Nanobody mutations at the surface of a bacterial DUF4186 protein

A helical phenylalanine, with histidines and arginines nearby, marks the site on a bacterial DUF4186 domain-containing protein that is targeted here by a nanobody. All structures and binding outcomes are computational predictions, not measurements.

Target sequence: MLSWPIFWPEIVQSALPAVDEACWRRLRAARFRAGFRLDAEDQAYLQHKGLERVLEHAADFIGRRLAPAQPLRDGKQTPWRGHPVFVAQHATASCCRGCIAKWHGFEAGRPLDSRQQAYLLALIRRWLVEVEAAGEAAQADLFG

Starting nanobody: EVQLVESGGGLVQAGGSLRLSCVASGITISGALMAWYRQPPGNERDWVATIDGDDTRYADSVKGRFTVSRDNAKNTLYLQMNSLEPEDTATYYCWDHSNAIWGQGTLVTVSS

Here is the predicted structure of the unmutated complex.
């Protein structure tokens, strides 16, 4: 059954849609997705640049690499390392069109519209916020 | 149209040095989030270094040996590679995060 359309302003940089809580619980329950963590380098980068700047990078990544109907190198365009957003994308299944279709219902072969892009950004934001809040408490042990 | 062209690769003996260049056209790299990645034979691409404004970050395997920098006047990104080891053998790619494009790569072979 189709849900009601989500409406938000054309400019959504300060207001992102709510994350589907059932989907969030599924991500947290999936061993592969739940296993992602930011290393100390990524945590320091996130703290230094701030969440807003990092989310600007995420919006660019989504709009340029994922949103096209047939993204270049789909399935391999999100690296495993090199930016905290890449880790968040893998953790939230927003890393390739196949994962996005499977987990979030946004069909491959069509461009992602602005609402879909905003939703993926909301997933990434939530993950980064939750991980950053926990990161300082675990810093010294480095996950031993 | 946006293009990244890597150069400077070649054959070098272990302990040697190389400087890779990535000339960008169609975009301005000043202040941009740029990176170097490498793909060892038979393996996936792996992160090497990132530059974002004044900030640089490096993979643990290359810290202290590699330095990323840019020349805004020449719109060129550099990777200075010192103390090269055989495990540094790979095709090196320049990457622009904002446009999500890769260069064609430049092969570095480090012999023992």
């Amino acid at each position: 059954m189709l849900s009601w359309p989500i409406f938000w302003p054309e400019i959504v940089q300060s207001a992102l849609p709510a994350v589907d809580e059932a989907c969030w619980r599924r991500l947290r329950a999936a061993r592969f997705r739940a296993g992602f963590r930011l290393d100390a380098e990524d945590q320091a980068y996130l703290q230094h640049k701030g969440l807003e700047r990092v989310l600007e990078h995420a919006a660019d990544f989504i709009g340029r690499r994922l949103a096209p109907a047939q993204p270049l190198r789909d399935g391999k365009q999100t690296p495993w390392r090199g930016h905290p957003v890449f880790v968040a994308q893998h953790a939230t299944a927003s890393c390739c069109r196949g994962c996005i279709a499977k987990w979030h219902g946004f069909e491959a072969g069509r461009p992602l519209d602005s609402r879909q892009q905003a939703y993926l950004l909301a997933l990434i934001r939530r993950w980064l916020v939750e991980v950053e809040a926990a990161g300082e408490a675990a810093q010294a042990d480095l996950f031993g | 149209e946006v293009q990244l062209v890597e150069s400077g690769g070649g054959l070098v003996q272990a302990g040697g040095s190389l400087r890779l260049s990535c000339v960008a056209s169609g975009i301005t790299i000043s202040g941009a989030l740029m990176a170097w990645y490498r793909q060892p034979p038979g393996n996936e691409r792996d992160w090497v270094a990132t530059i974002d404004g004044d900030d640089t970050r490096y993979a643990d395997s290359v810290k202290g040996r590699f330095t990323v920098s840019r020349d805004n006047a020449k719109n060129t990104l550099y990777l200075q590679m010192n103390s090269l080891e055989p495990e540094d053998t790979a095709t090196y790619y320049c990457w622009d995060h904002s446009n999500a494009i890769w260069g064609q790569g430049t092969l570095v072979t480090v012999s023992s």

Numbering runs sequentially along each chain, not by an antibody scheme, and all mutations are in the binder. Initially, binder Leu33 in CDR1 rests against target His57 and Phe61. In CDR2, Asp52 pairs with target Lys49 and Arg53, and Asp55 shares that lysine. CDR3 meets target Phe61, Arg64, Arg65 and Phe86.

The mutant carrying R57F is predicted to outperform the starting design in binding. This CDR2 arginine forms a salt bridge with target Asp42, hydrogen-bonds to the Gly82 backbone and leans on Tyr45. Phenylalanine gives up the polar links and lies against target Glu41, Ala44 and Tyr45, suggesting that this helix face suits a nonpolar ring. The mutant becomes the running best.

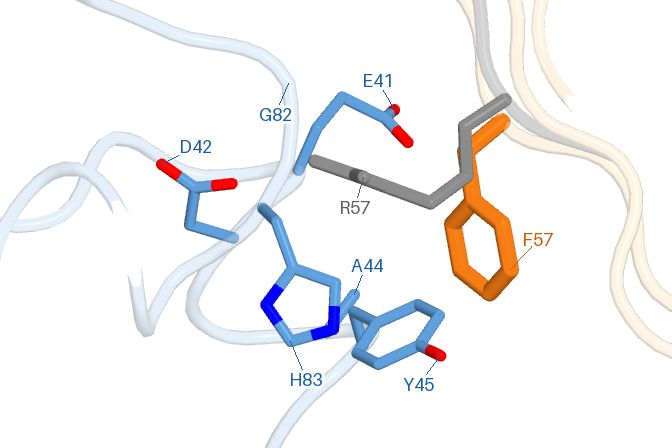
R57F near target Glu41, Asp42, Ala44, Tyr45 and Gly82, with the old side chain gray, the new one orange and target residues blue. Each close-up shows one of several predicted models, with close polar atoms joined by dashes; a bond that most other predictions lack is treated as absent in the text.

According to the model, I29V+F57N greatly decreases binding. No reliable bound arrangement emerges, so the new contacts are unknown. Binder Ile29 in CDR1 has no stable target contact, making loss of the Phe57 ring the likelier cause, though neither mutation is tested alone.

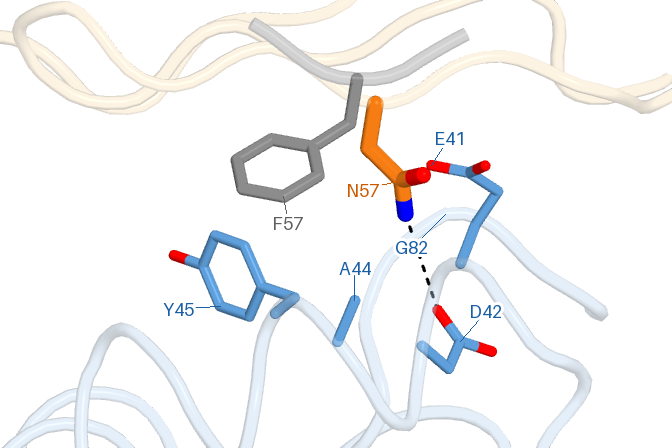
F57N near target Glu41, Ala44 and Tyr45.

The predicted effect of A100W on binding is roughly neutral. In CDR3, alanine touches target Arg65, while tryptophan also reaches Phe61 and Phe86. Binder Leu33 loses its contact with target His57, which may offset the added packing. Alanine is retained.

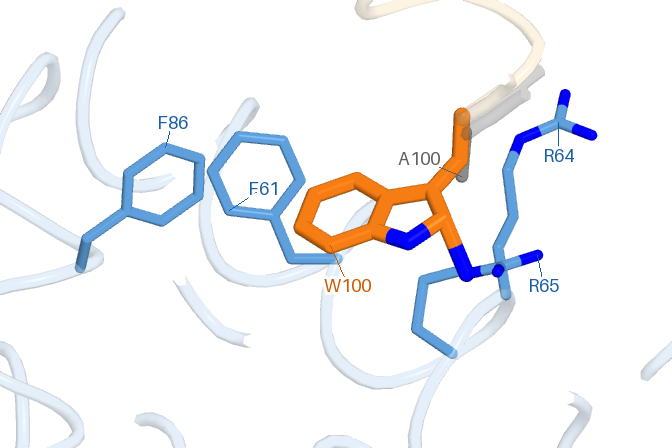
A100W near target Phe61, Arg65 and Phe86.

The computed verdict on H97L is greatly improved binding. This CDR3 histidine touches only target Phe61, whereas leucine sits against Phe61 and Phe86 and hydrogen-bonds through its backbone to Arg65. A hydrophobic side chain probably suits the two rings better than a polar imidazole. Binder Asp52, Asn99 and Trp102 also gain contacts with target Arg53, Arg64 and Arg73, respectively. H97L is carried forward.

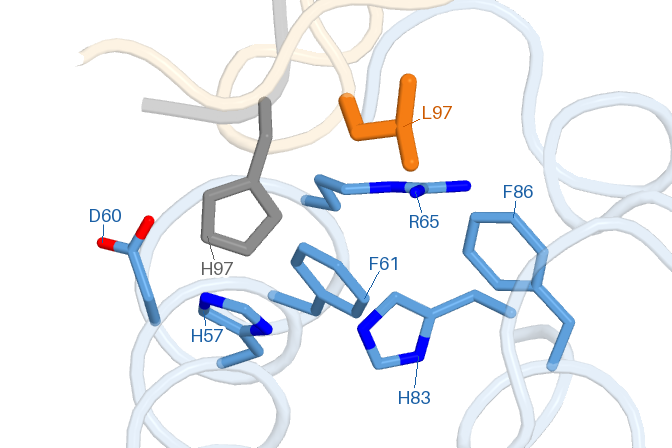
H97L near target Phe61, Arg65 and Phe86.

As a result of L33N, much predicted affinity is lost. Asparagine trades leucine's packing against target His57 and Phe61 for a hydrogen bond to Tyr45. Although similar in size, the amide seems a poor substitute for hydrocarbon beside these rings.

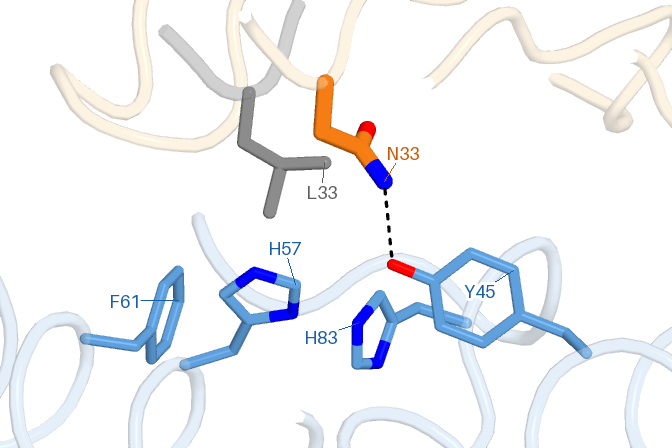
L33N near target Tyr45, His57 and Phe61.

For the F57S+A59L mutant, modelled affinity falls. In the running best, binder Phe57 now covers target Tyr45, His48 and Lys49, but serine only grazes Glu41. Binder position 59, also in CDR2, makes marginal contact with either side chain. Removal of the ring is therefore the more plausible cause, although it is not isolated.

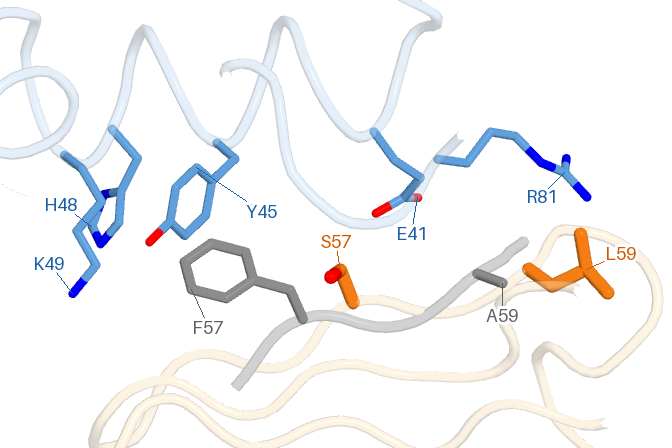
F57S+A59L near target Glu41, Tyr45, His48, Lys49 and Arg81.

The binder carrying Y58F+L97N is expected to bind far less well than the running best. Position 58 in CDR2 merely brushes target Glu41 before and after. Binder Asn97 keeps leucine's contacts and adds a hydrogen bond to target Arg65, while binder Trp102 leaves target Arg73. These contacts hardly explain so large a drop, though burying an amide against target Phe61 and Phe86 may be costly.

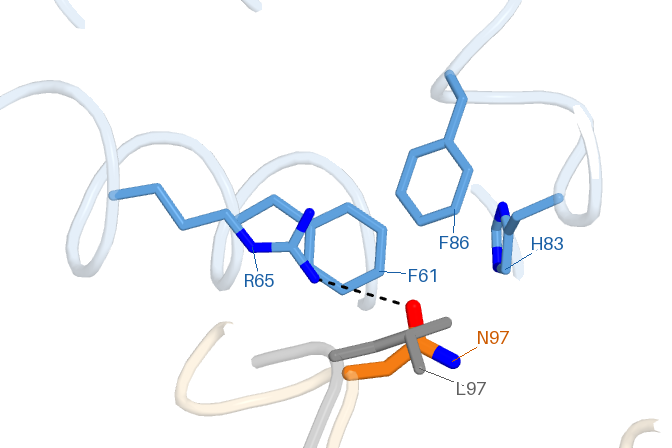
L97N near target Phe61, Arg65 and Phe86.

In the model, L33F+D55E sharply decreases binding. Binder Glu55 preserves aspartate's hydrogen bond to target His48 and salt bridge to Lys49, but not its packing against His48. Binder Phe33 touches target Tyr45, His57 and His83 and misses Phe61. The bulkier ring may fit poorly, but either mutation could contribute.

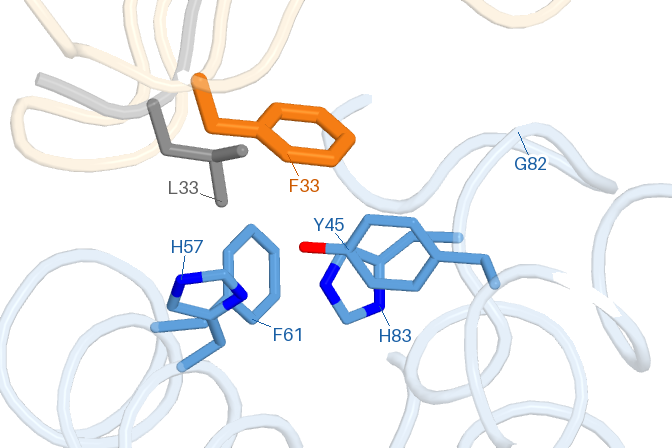
L33F near target Tyr45, His57, Phe61 and His83.

The computed effect of L33G+D52A on binding is strongly detrimental. The mutant cannot be placed reliably on the target. Glycine removes the side chain that meets target His57 and Phe61, and alanine removes the carboxylate that engages target Tyr45, Lys49 and Arg53. The two losses cannot be separated.

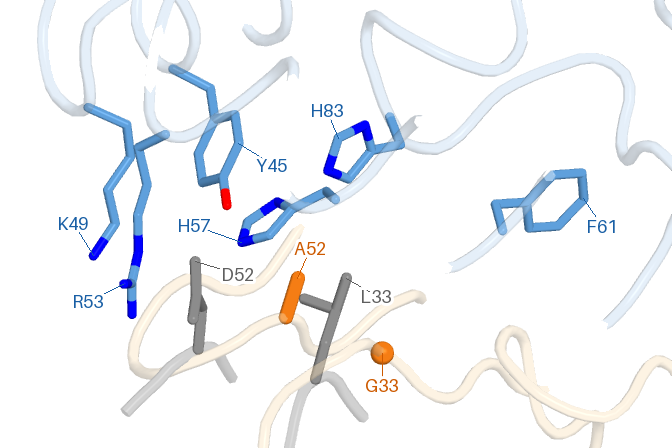
L33G+D52A near target Tyr45, Lys49, Arg53, His57 and Phe61.

The prediction for D55R is greatly reduced binding. Arginine keeps aspartate's contacts with target His48 but loses the salt bridge to Lys49, and binder Asp52 disengages from target Arg53. A positive charge is probably repelled by this basic patch.

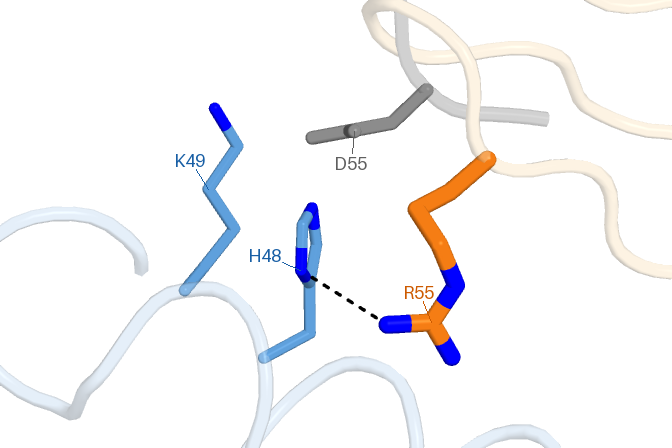
D55R near target His48 and Lys49.

With S98F, predicted affinity is neither clearly gained nor lost. This CDR3 serine hydrogen-bonds to target Asp60, whereas phenylalanine lies across target His57, Asp60 and Phe61. Binder Leu33 meanwhile loses touch with Phe61, so the ring may simply replace existing packing. The mutation is not kept.

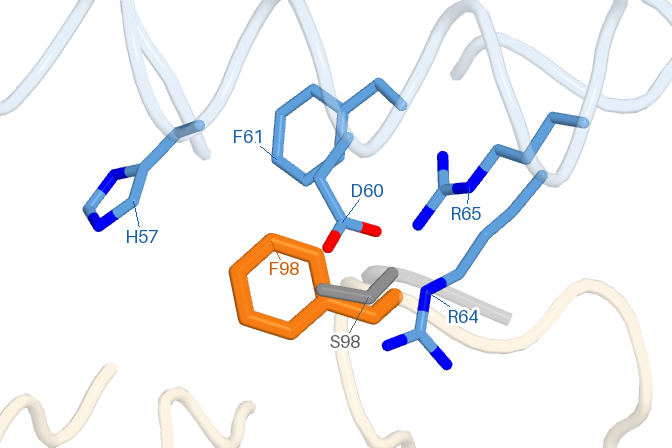
S98F near target His57, Asp60 and Phe61.

For L33V, modelled affinity falls relative to the running best. Valine only skims target Tyr45 and His57 and no longer reaches Phe61. It is hydrophobic like leucine, but apparently too short.

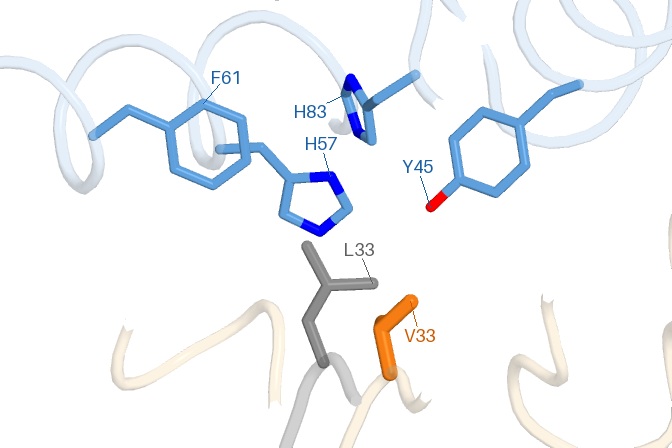
L33V near target Tyr45, His57 and Phe61.

The mutant carrying D55Q+A100E roughly matches the running best in predicted binding. Binder Gln55 gives up the salt bridge to target Lys49 and scarcely meets His48. Binder Glu100 keeps alanine's packing against target Arg65, adds a salt bridge to it and reaches Leu72. One ion pair may compensate for the other, and neither mutation is adopted.

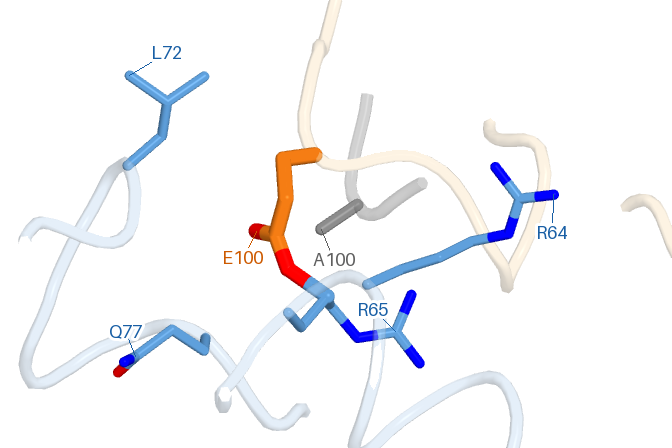
A100E near target Arg65 and Leu72.

According to the model, W95Y+S98T increases binding. Binder Trp95 in CDR3 by now contacts only target Pro79. Tyrosine keeps that contact, adds target Phe86, and hydrogen-bonds to Arg65 and the Gln77 backbone. At binder position 98, threonine exchanges serine's hydrogen bond to target Asp60 for packing against Arg64. Tyrosine's ring and hydroxyl seem suited to this partly polar surface, but the gain belongs to the pair, and both are carried forward.

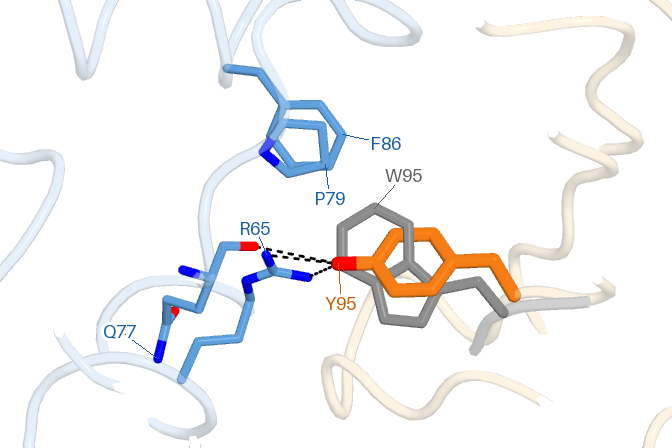
W95Y near target Arg65, Gln77, Pro79 and Phe86.

The predicted effect of L33T on binding is severely detrimental. Leucine's packing against target His57 and Phe61 gives way to glancing contact with Tyr45 and His57. Threonine probably shares valine's lack of reach while adding an ill-suited hydroxyl.

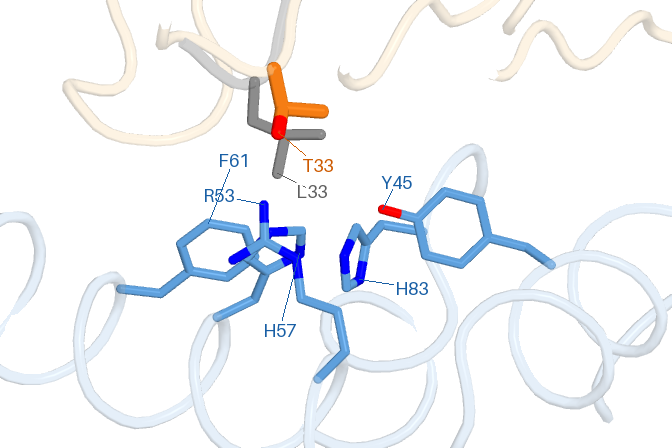
L33T near target Tyr45, His57 and Phe61.

The best design overall is R57F+W95Y+H97L+S98T, which has a confidently modelled interface and is predicted to bind far better than the starting nanobody.

Final sequence: EVQLVESGGGLVQAGGSLRLSCVASGITISGALMAWYRQPPGNERDWVATIDGDDTFYADSVKGRFTVSRDNAKNTLYLQMNSLEPEDTATYYCYDLTNAIWGQGTLVTVSS

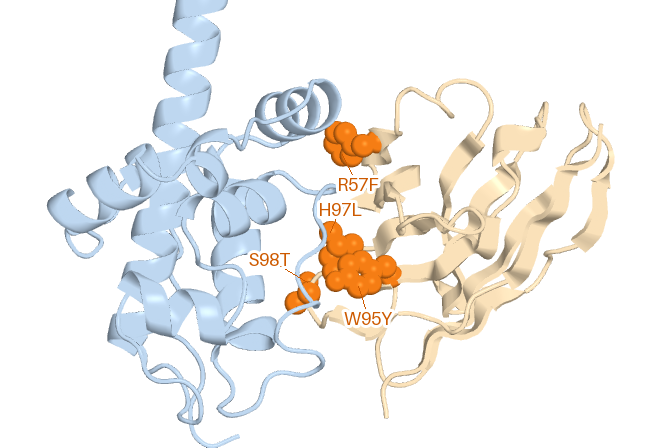
The final complex, with the target pale blue, the binder pale orange and the side chains changed by R57F+W95Y+H97L+S98T as orange spheres.

The predictions favor a binder that surrounds target Phe61 with hydrophobic side chains: Leu33, which also meets target His57, and Leu97, which also meets target His83 and Phe86. In CDR2, they favor phenylalanine at position 57 against target Tyr45, with aspartates retained at 52 and 55 facing the basic patch of target Lys49 and Arg53. Binder Tyr95 and Thr98 are favored together, engaging target Arg64, Arg65 and the Pro79 loop. The predictions argue against shorter or polar residues at binder position 33 and positive charge at 55. Less certainly, because the evidence comes from double mutants, they also disfavor phenylalanine at 33, small polar residues at 57 and asparagine at 97. Large aromatics at 98 or 100 add contacts without a predicted gain in affinity.